Target, holo-[acyl-carrier-protein] synthase from an Armatimonadota bacterium: MICGIGTDILEIERMRSFLERGQRFVDRLFTRREQELASGKGDAAAFFAGRFAAKEAIAKALGPPLGWHEVEILADYSGRPVAVLHGRAARAGEGARVLVSISHSRSHAVAMAVVERC

Starting design, an 82-residue minibinder: QKFYSDEEYEEIAERIAEKFKELGASDEVIEKLADLLMKKFEREFSANLAVLEKALEAVKNSDDEELKKAFVKVLEDFLENQ

The site is mostly β-strand, taking in the target's N-terminal residues M1 to I9 and the hairpin from R97 to R117, whose turn includes R106 and S107. Binder helices 2 and 3 and the loop between them meet the N-terminal strand, while helix 4 lies along the hairpin. All structures and binding effects here are computed, and none has been measured. Each mutant is built from, and compared with, the best design so far, called the template.

## Mutant 1: L36Q

Binder L36, in helix 2, rests against target I2. In the computational screen, L36Q is predicted to weaken binding. The mutant cannot be placed on the target with confidence, so its contacts are unknown. A polar amide is probably a poor partner for the hydrocarbon side chain of I2.

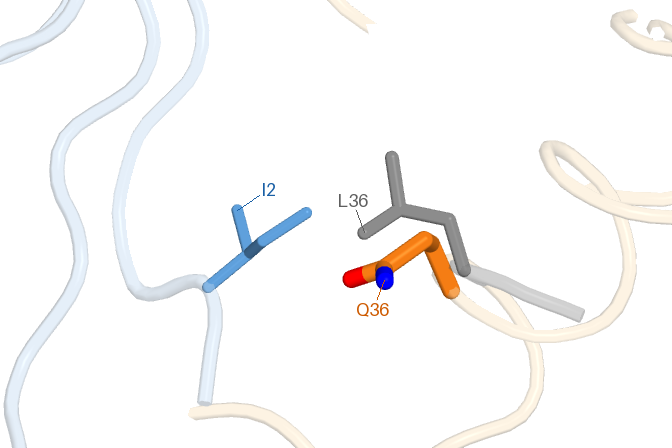
L36Q beside target I2, with the old side chain in gray, the new one in orange and the target in blue. The close-ups each come from a single predicted structure, whose polar contacts are dashed; the text goes by what most predictions agree on, which may be fewer bonds.

## Mutant 2: L36E

L36E puts a negative charge in place of the same leucine next to target I2. In the modelling, it appears to compromise binding. Again no reliable placement emerges. Since neutral and charged polar residues both lose ground, position 36 likely needs a nonpolar one.

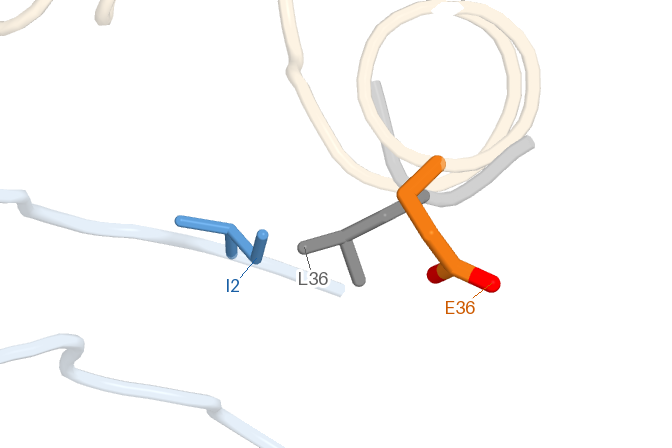
L36E beside target I2.

## Mutant 3: F78L

Binder F78, in helix 4, lies against target L99 and V114 and makes a backbone hydrogen bond to S101. For F78L, the computed call is far better, and it becomes the template. The leucine touches L99 and V114 along with V100, S101 and M112, while binder F45 gains target I2, G4 and I5. A smaller, more flexible side chain may let the binder settle closer to the sheet than a rigid ring does.

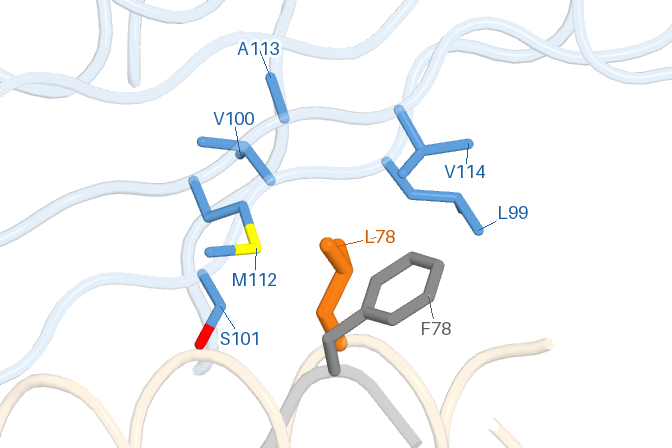
F78L with target L99, V100, S101, M112, A113 and V114.

## Mutant 4: D64L

Binder D64, in the loop before helix 4, hydrogen-bonds to target S107. The binder with D64L is predicted to underperform the template by a wide margin. Its position on the target becomes uncertain. Leucine cannot accept the serine's hydrogen bond, and since aspartate often stabilizes the start of a helix, the binder's own shape may suffer too.

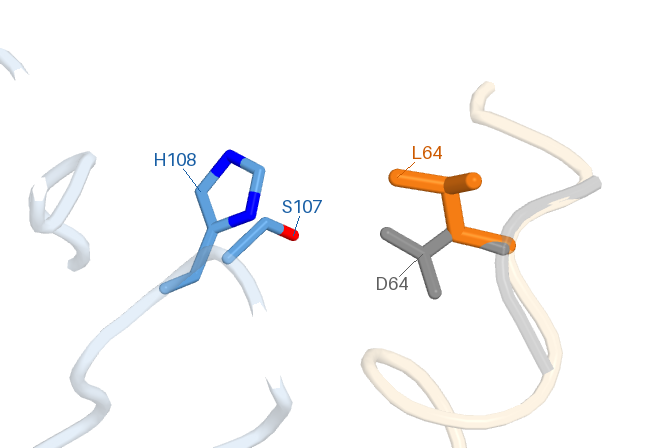
D64L near target S107 and H108.

## Mutant 5: E66W

Binder E66, early in helix 4, touches target S105 and R106, forming both a salt bridge with R106 and a hydrogen bond to its backbone. The predicted binding outlook for E66W is strongly negative. Tryptophan still touches both residues but makes neither polar link, and farther along the helix, binder V74 and L78 lose target A111 and V114. The arginine in this turn seems to call for a complementary charge more than for bulk.

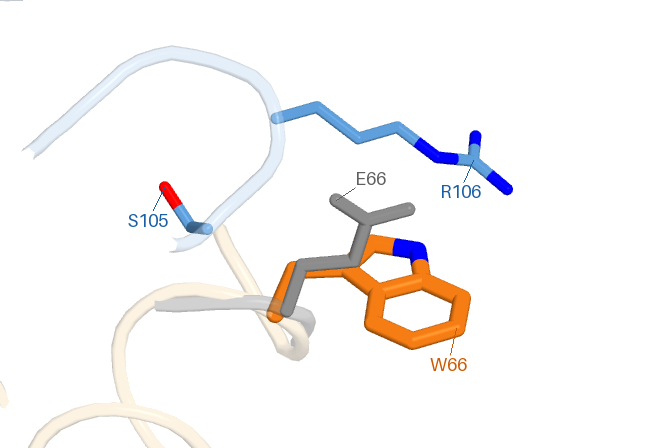
E66W with target S105 and R106.

## Mutant 6: F41M

Binder F41, in the loop after helix 2, touches target I2 and I5 in the starting design but has no stable contact in the template. F41M is predicted to leave binding about unchanged, so the template stays. Methionine reaches I2, but binder N48 loses its hydrogen bond to the backbone of target I5. Small gains and losses across the interface may cancel.

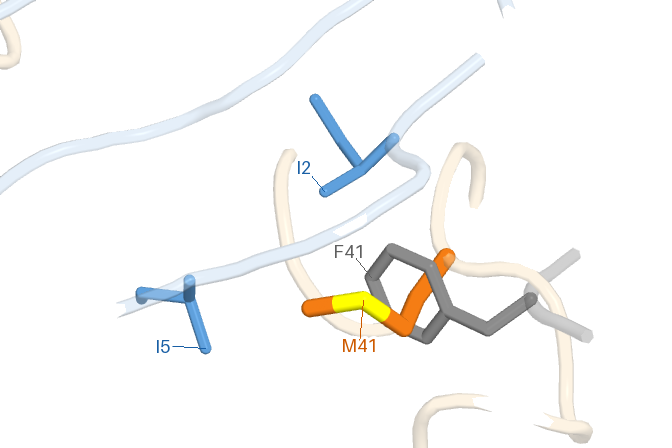
F41M near target I2 and I5.

## Mutant 7: F41H

F41H replaces the same unengaged phenylalanine with a smaller, polar ring. In the modelling, it appears to boost binding, and it is carried forward. Histidine only grazes target M1 and I2, but its neighbours engage: binder K39 touches I2 and forms a salt bridge with target E116, and binder K40 meets M1. The benefit is probably indirect, coming from how the loop sits.

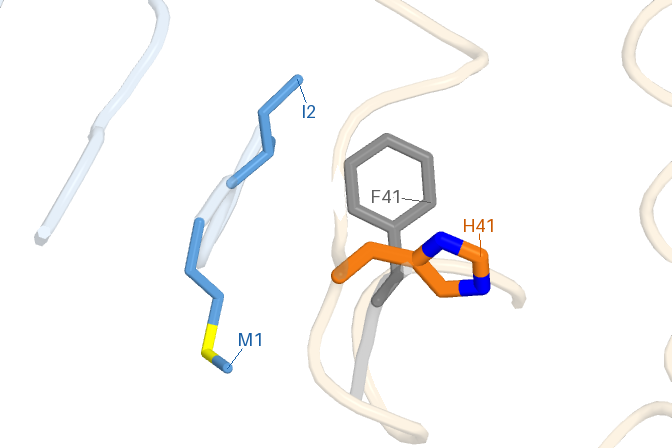
F41H near target M1 and I2.

## Mutant 8: L49A

Binder L49, in helix 3, just brushes target I5. The computed call for L49A is worse. Alanine makes no lasting contact, and although some packing appears elsewhere, binder K39 loses its salt bridge to target E116 and binder K40 its backbone hydrogen bond with target I2. The leucine may help position that loop despite doing little at the interface itself.

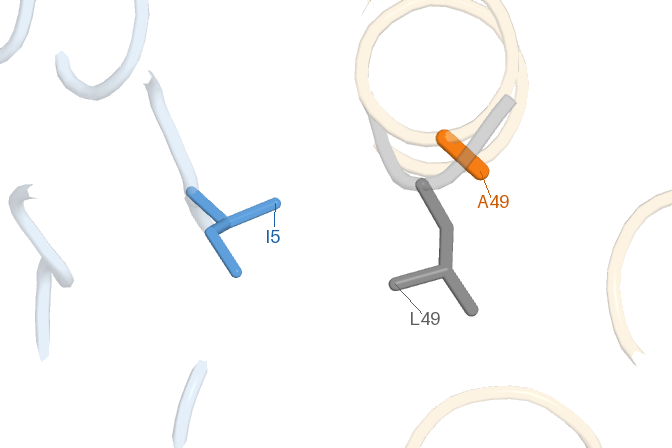
L49A near target I5.

## Mutant 9: E80Y

Binder E80, in helix 4, forms a salt bridge with target R80. The binder with E80Y is predicted to roughly match the template, and the substitution is not kept. Tyrosine finds no consistent partner, so this salt bridge seems dispensable. Ion pairs at an interface's edge often contribute little because water competes for both charges.

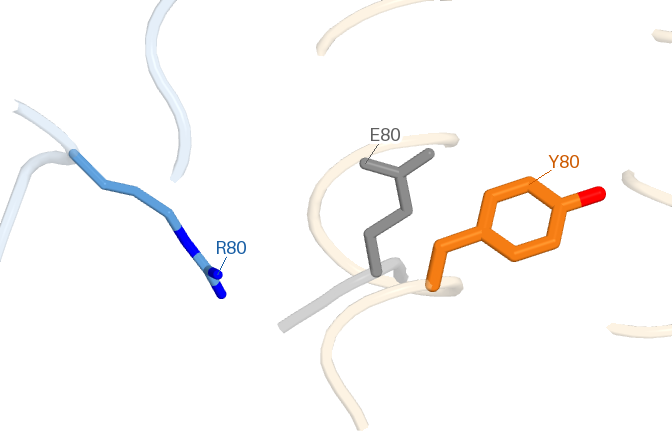
Binder substitution E80Y near target R80.

## Mutant 10: L52F

Binder L52, in helix 3, sits against target I5 and T7. The predicted outlook for L52F is positive, and this mutant becomes the template. The ring keeps those contacts and extends to target M112, while binder L36, F45 and L75 gain target V114, C3 and M112, respectively. Phenylalanine likely fills space that leucine leaves open. The reverse exchange helps at position 78, so the preferred size depends on the local room.

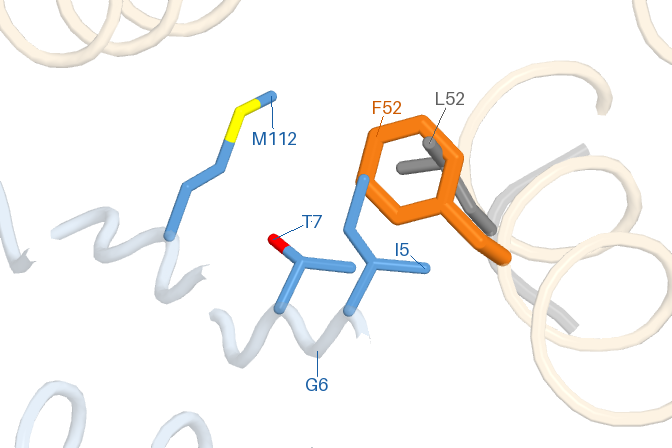
L52F with target I5, G6, T7 and M112.

## Mutant 11: H41I

Binder H41 makes only glancing contact with target M1 and I2. In the screen, H41I is predicted to weaken binding sharply. Isoleucine still grazes I2, and binder L36 loses target V114, changes too small to explain the drop. Hydrophobicity alone is an unlikely cause, since methionine and phenylalanine perform alike here and neither need distort the loop; isoleucine's branching next to the backbone might.

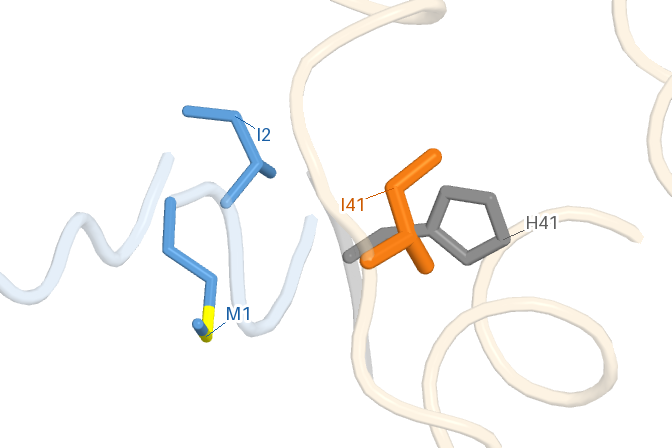
H41I near target M1 and I2.

## Mutant 12: K40Y, L67F and N81V

This mutant combines K40Y, L67F and N81V. In the template, binder K40 pairs its backbone with that of target I2, and in helix 4, L67 touches target H108 and N81 hydrogen-bonds to target R80. In the modelling, the trio appears to compromise binding severely. Y40 leans on I2 without the backbone bond, F67 adds target I9 and V110, and V81 trades R80 for target L99. The new packing may not repay the lost hydrogen bonds, though no single substitution can be blamed.

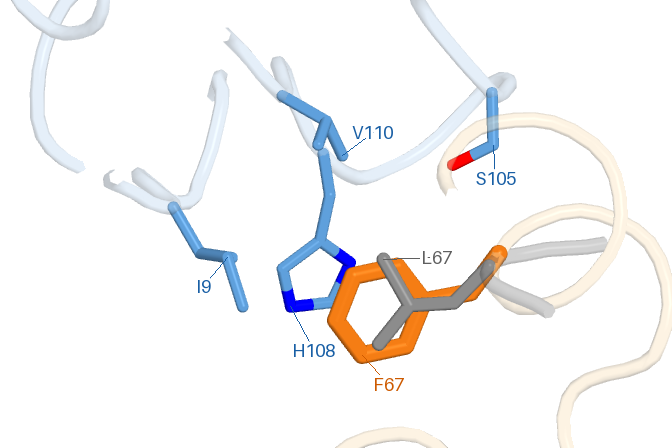
L67F with target I9, S105, H108 and V110.

## Mutant 13: K73Y, V74Y and N81Y

K73Y, V74Y and N81Y all fall in helix 4. Binder K73 touches target S103, N81 bonds to target R80, and V74 nestles among target S101 to S103 and V110 to M112. The computed call is far worse, and the model finds no dependable way to seat the binder. Crowding at the tightly enclosed position 74 is a plausible cause, but V74Y is never tested alone.

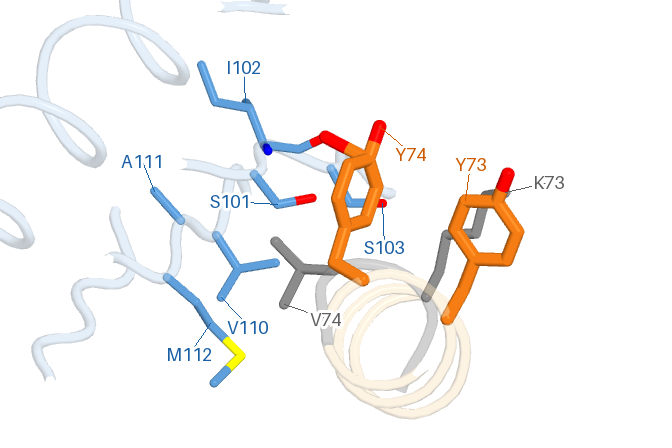
V74Y and K73Y with target S101, I102, S103, V110, A111 and M112.

## Mutant 14: F45M, A55V and L67F

Here F45M and A55V in helix 3 accompany L67F. Binder F45 covers target I2 through I5, A55 skims target T7, and L67 touches target H108. The binder with all three is predicted to fall far short of the template. M45 loses target C3, V55 presses on T7 and I9, and F67 again reaches I9 and V110. Two enlarged residues may be competing for room near I9. L67F is shared with mutant 12, which makes it a suspect without isolating its effect.

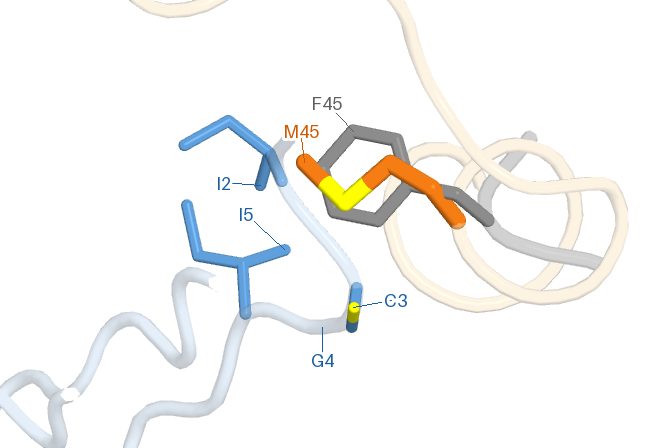
F45M with target I2, C3, G4 and I5.

## Mutant 15: N48R, E66D and L78M

This mutant carries N48R, E66D and L78M. Binder N48 hydrogen-bonds to the backbones of target I5 and K60, E66 holds target R106, and L78 contacts target L99 to S101 and M112 to V114. The predicted outlook is about neutral, and the template stays. R48 bonds to the backbone of target C3 instead, D66 keeps the salt bridge but not the backbone bond, and M78 retains all of leucine's partners. Each plausibly preserves enough of the old role, although opposing effects could be hidden.

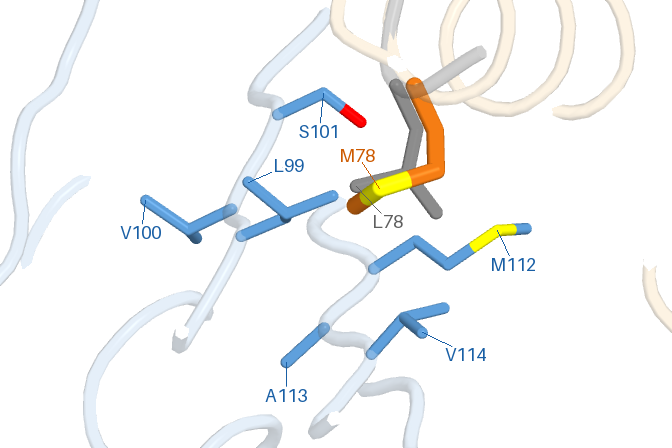
L78M with target L99, V100, S101, M112, A113 and V114.

## Mutant 16: D35K, H41R and N81Q

D35K, H41R and N81Q are made together. Binder D35, in helix 2, has no regular partner, H41 grazes target M1 and I2, and N81 bonds to target R80. The combination is predicted to strengthen binding, and all three are carried forward. K35 and R41 engage the target no more than their predecessors, but Q81 touches target L99 and hydrogen-bonds with R97 and the backbone of V100. Binder E42 also gains a salt bridge with target R117, and binder Q82 a hydrogen bond to target E116. Glutamine's longer reach may help, but the credit belongs to the set.

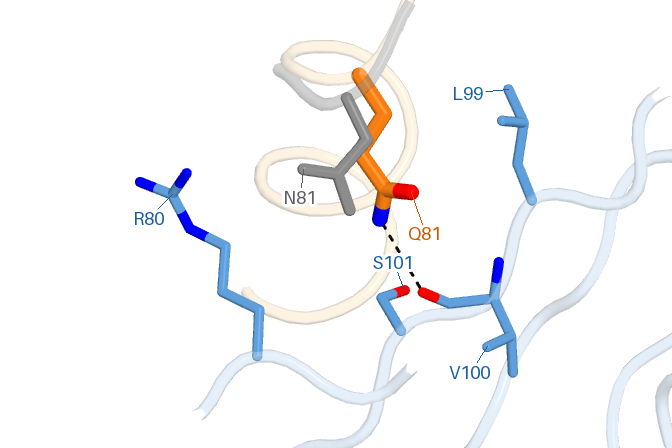
N81Q with target R80, L99, V100 and S101.

## Mutant 17: E42W

Binder E42, in the loop before helix 3, touches target M1 and C3, pairs its backbone with that of I2, and forms a salt bridge with R117. In the modelling, E42W appears to compromise binding. Tryptophan keeps only C3, and binder L36 and V74 lose target V114 and S103. The bulky ring probably unsettles the backbone pairing as well as removing the charge.

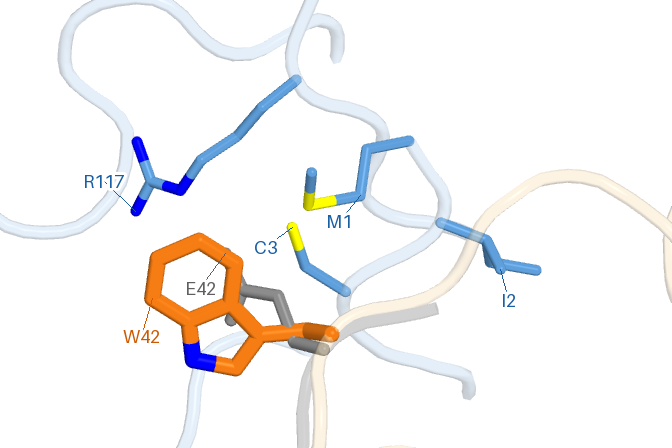
E42W with target M1, I2, C3 and R117.

## The final design

The best design overall is mutant 16: QKFYSDEEYEEIAERIAEKFKELGASDEVIEKLAKLLMKKREREFSANLAVFEKALEAVKNSDDEELKKAFVKVLEDLLEQQ

It differs from the start by D35K, F41R, L52F, F78L and N81Q. It is predicted to bind far better than the starting design, and its interface is modelled with confidence.

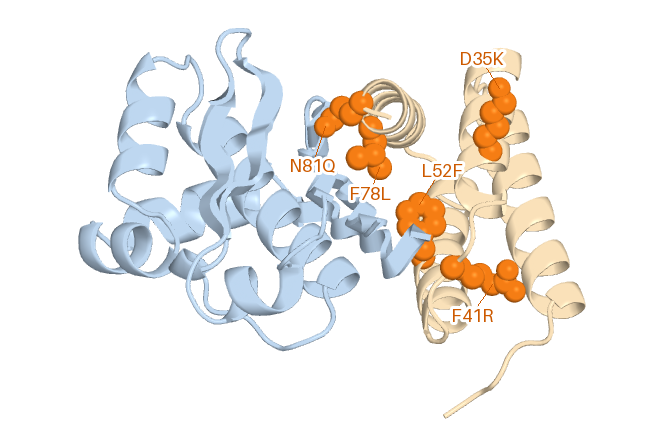
The whole final complex, with the target in pale blue, the binder in pale orange and the side chains that differ from the start as orange spheres.

## What this target wants

The predictions favor a nonpolar core fitted closely to the target's sheet. Binder L36, F45 and F52 cover the N-terminal strand, while F71, V74 and L78 lie on the hairpin around target V110, M112 and V114. Position 36 prefers leucine to the polar residues tried, 52 rewards an aromatic ring, and 78 does better with a flexible aliphatic chain. L49 seems worth keeping as support.

Around that core, the predictions favor particular polar partners: aspartate at binder position 64, an acid at 66 facing target R106, and glutamate at 42 facing target R117, with the loop's backbone paired to target I2. Histidine suits position 41, and arginine there and glutamine at 81 belong to a favorable combination. The salt bridge from binder E80 appears optional.

The predictions argue against replacing D64, E66 or E42 with large hydrophobic residues, and against isoleucine at 41. Extra bulk at 67 or 74 also looks risky, though that evidence comes only from combined substitutions.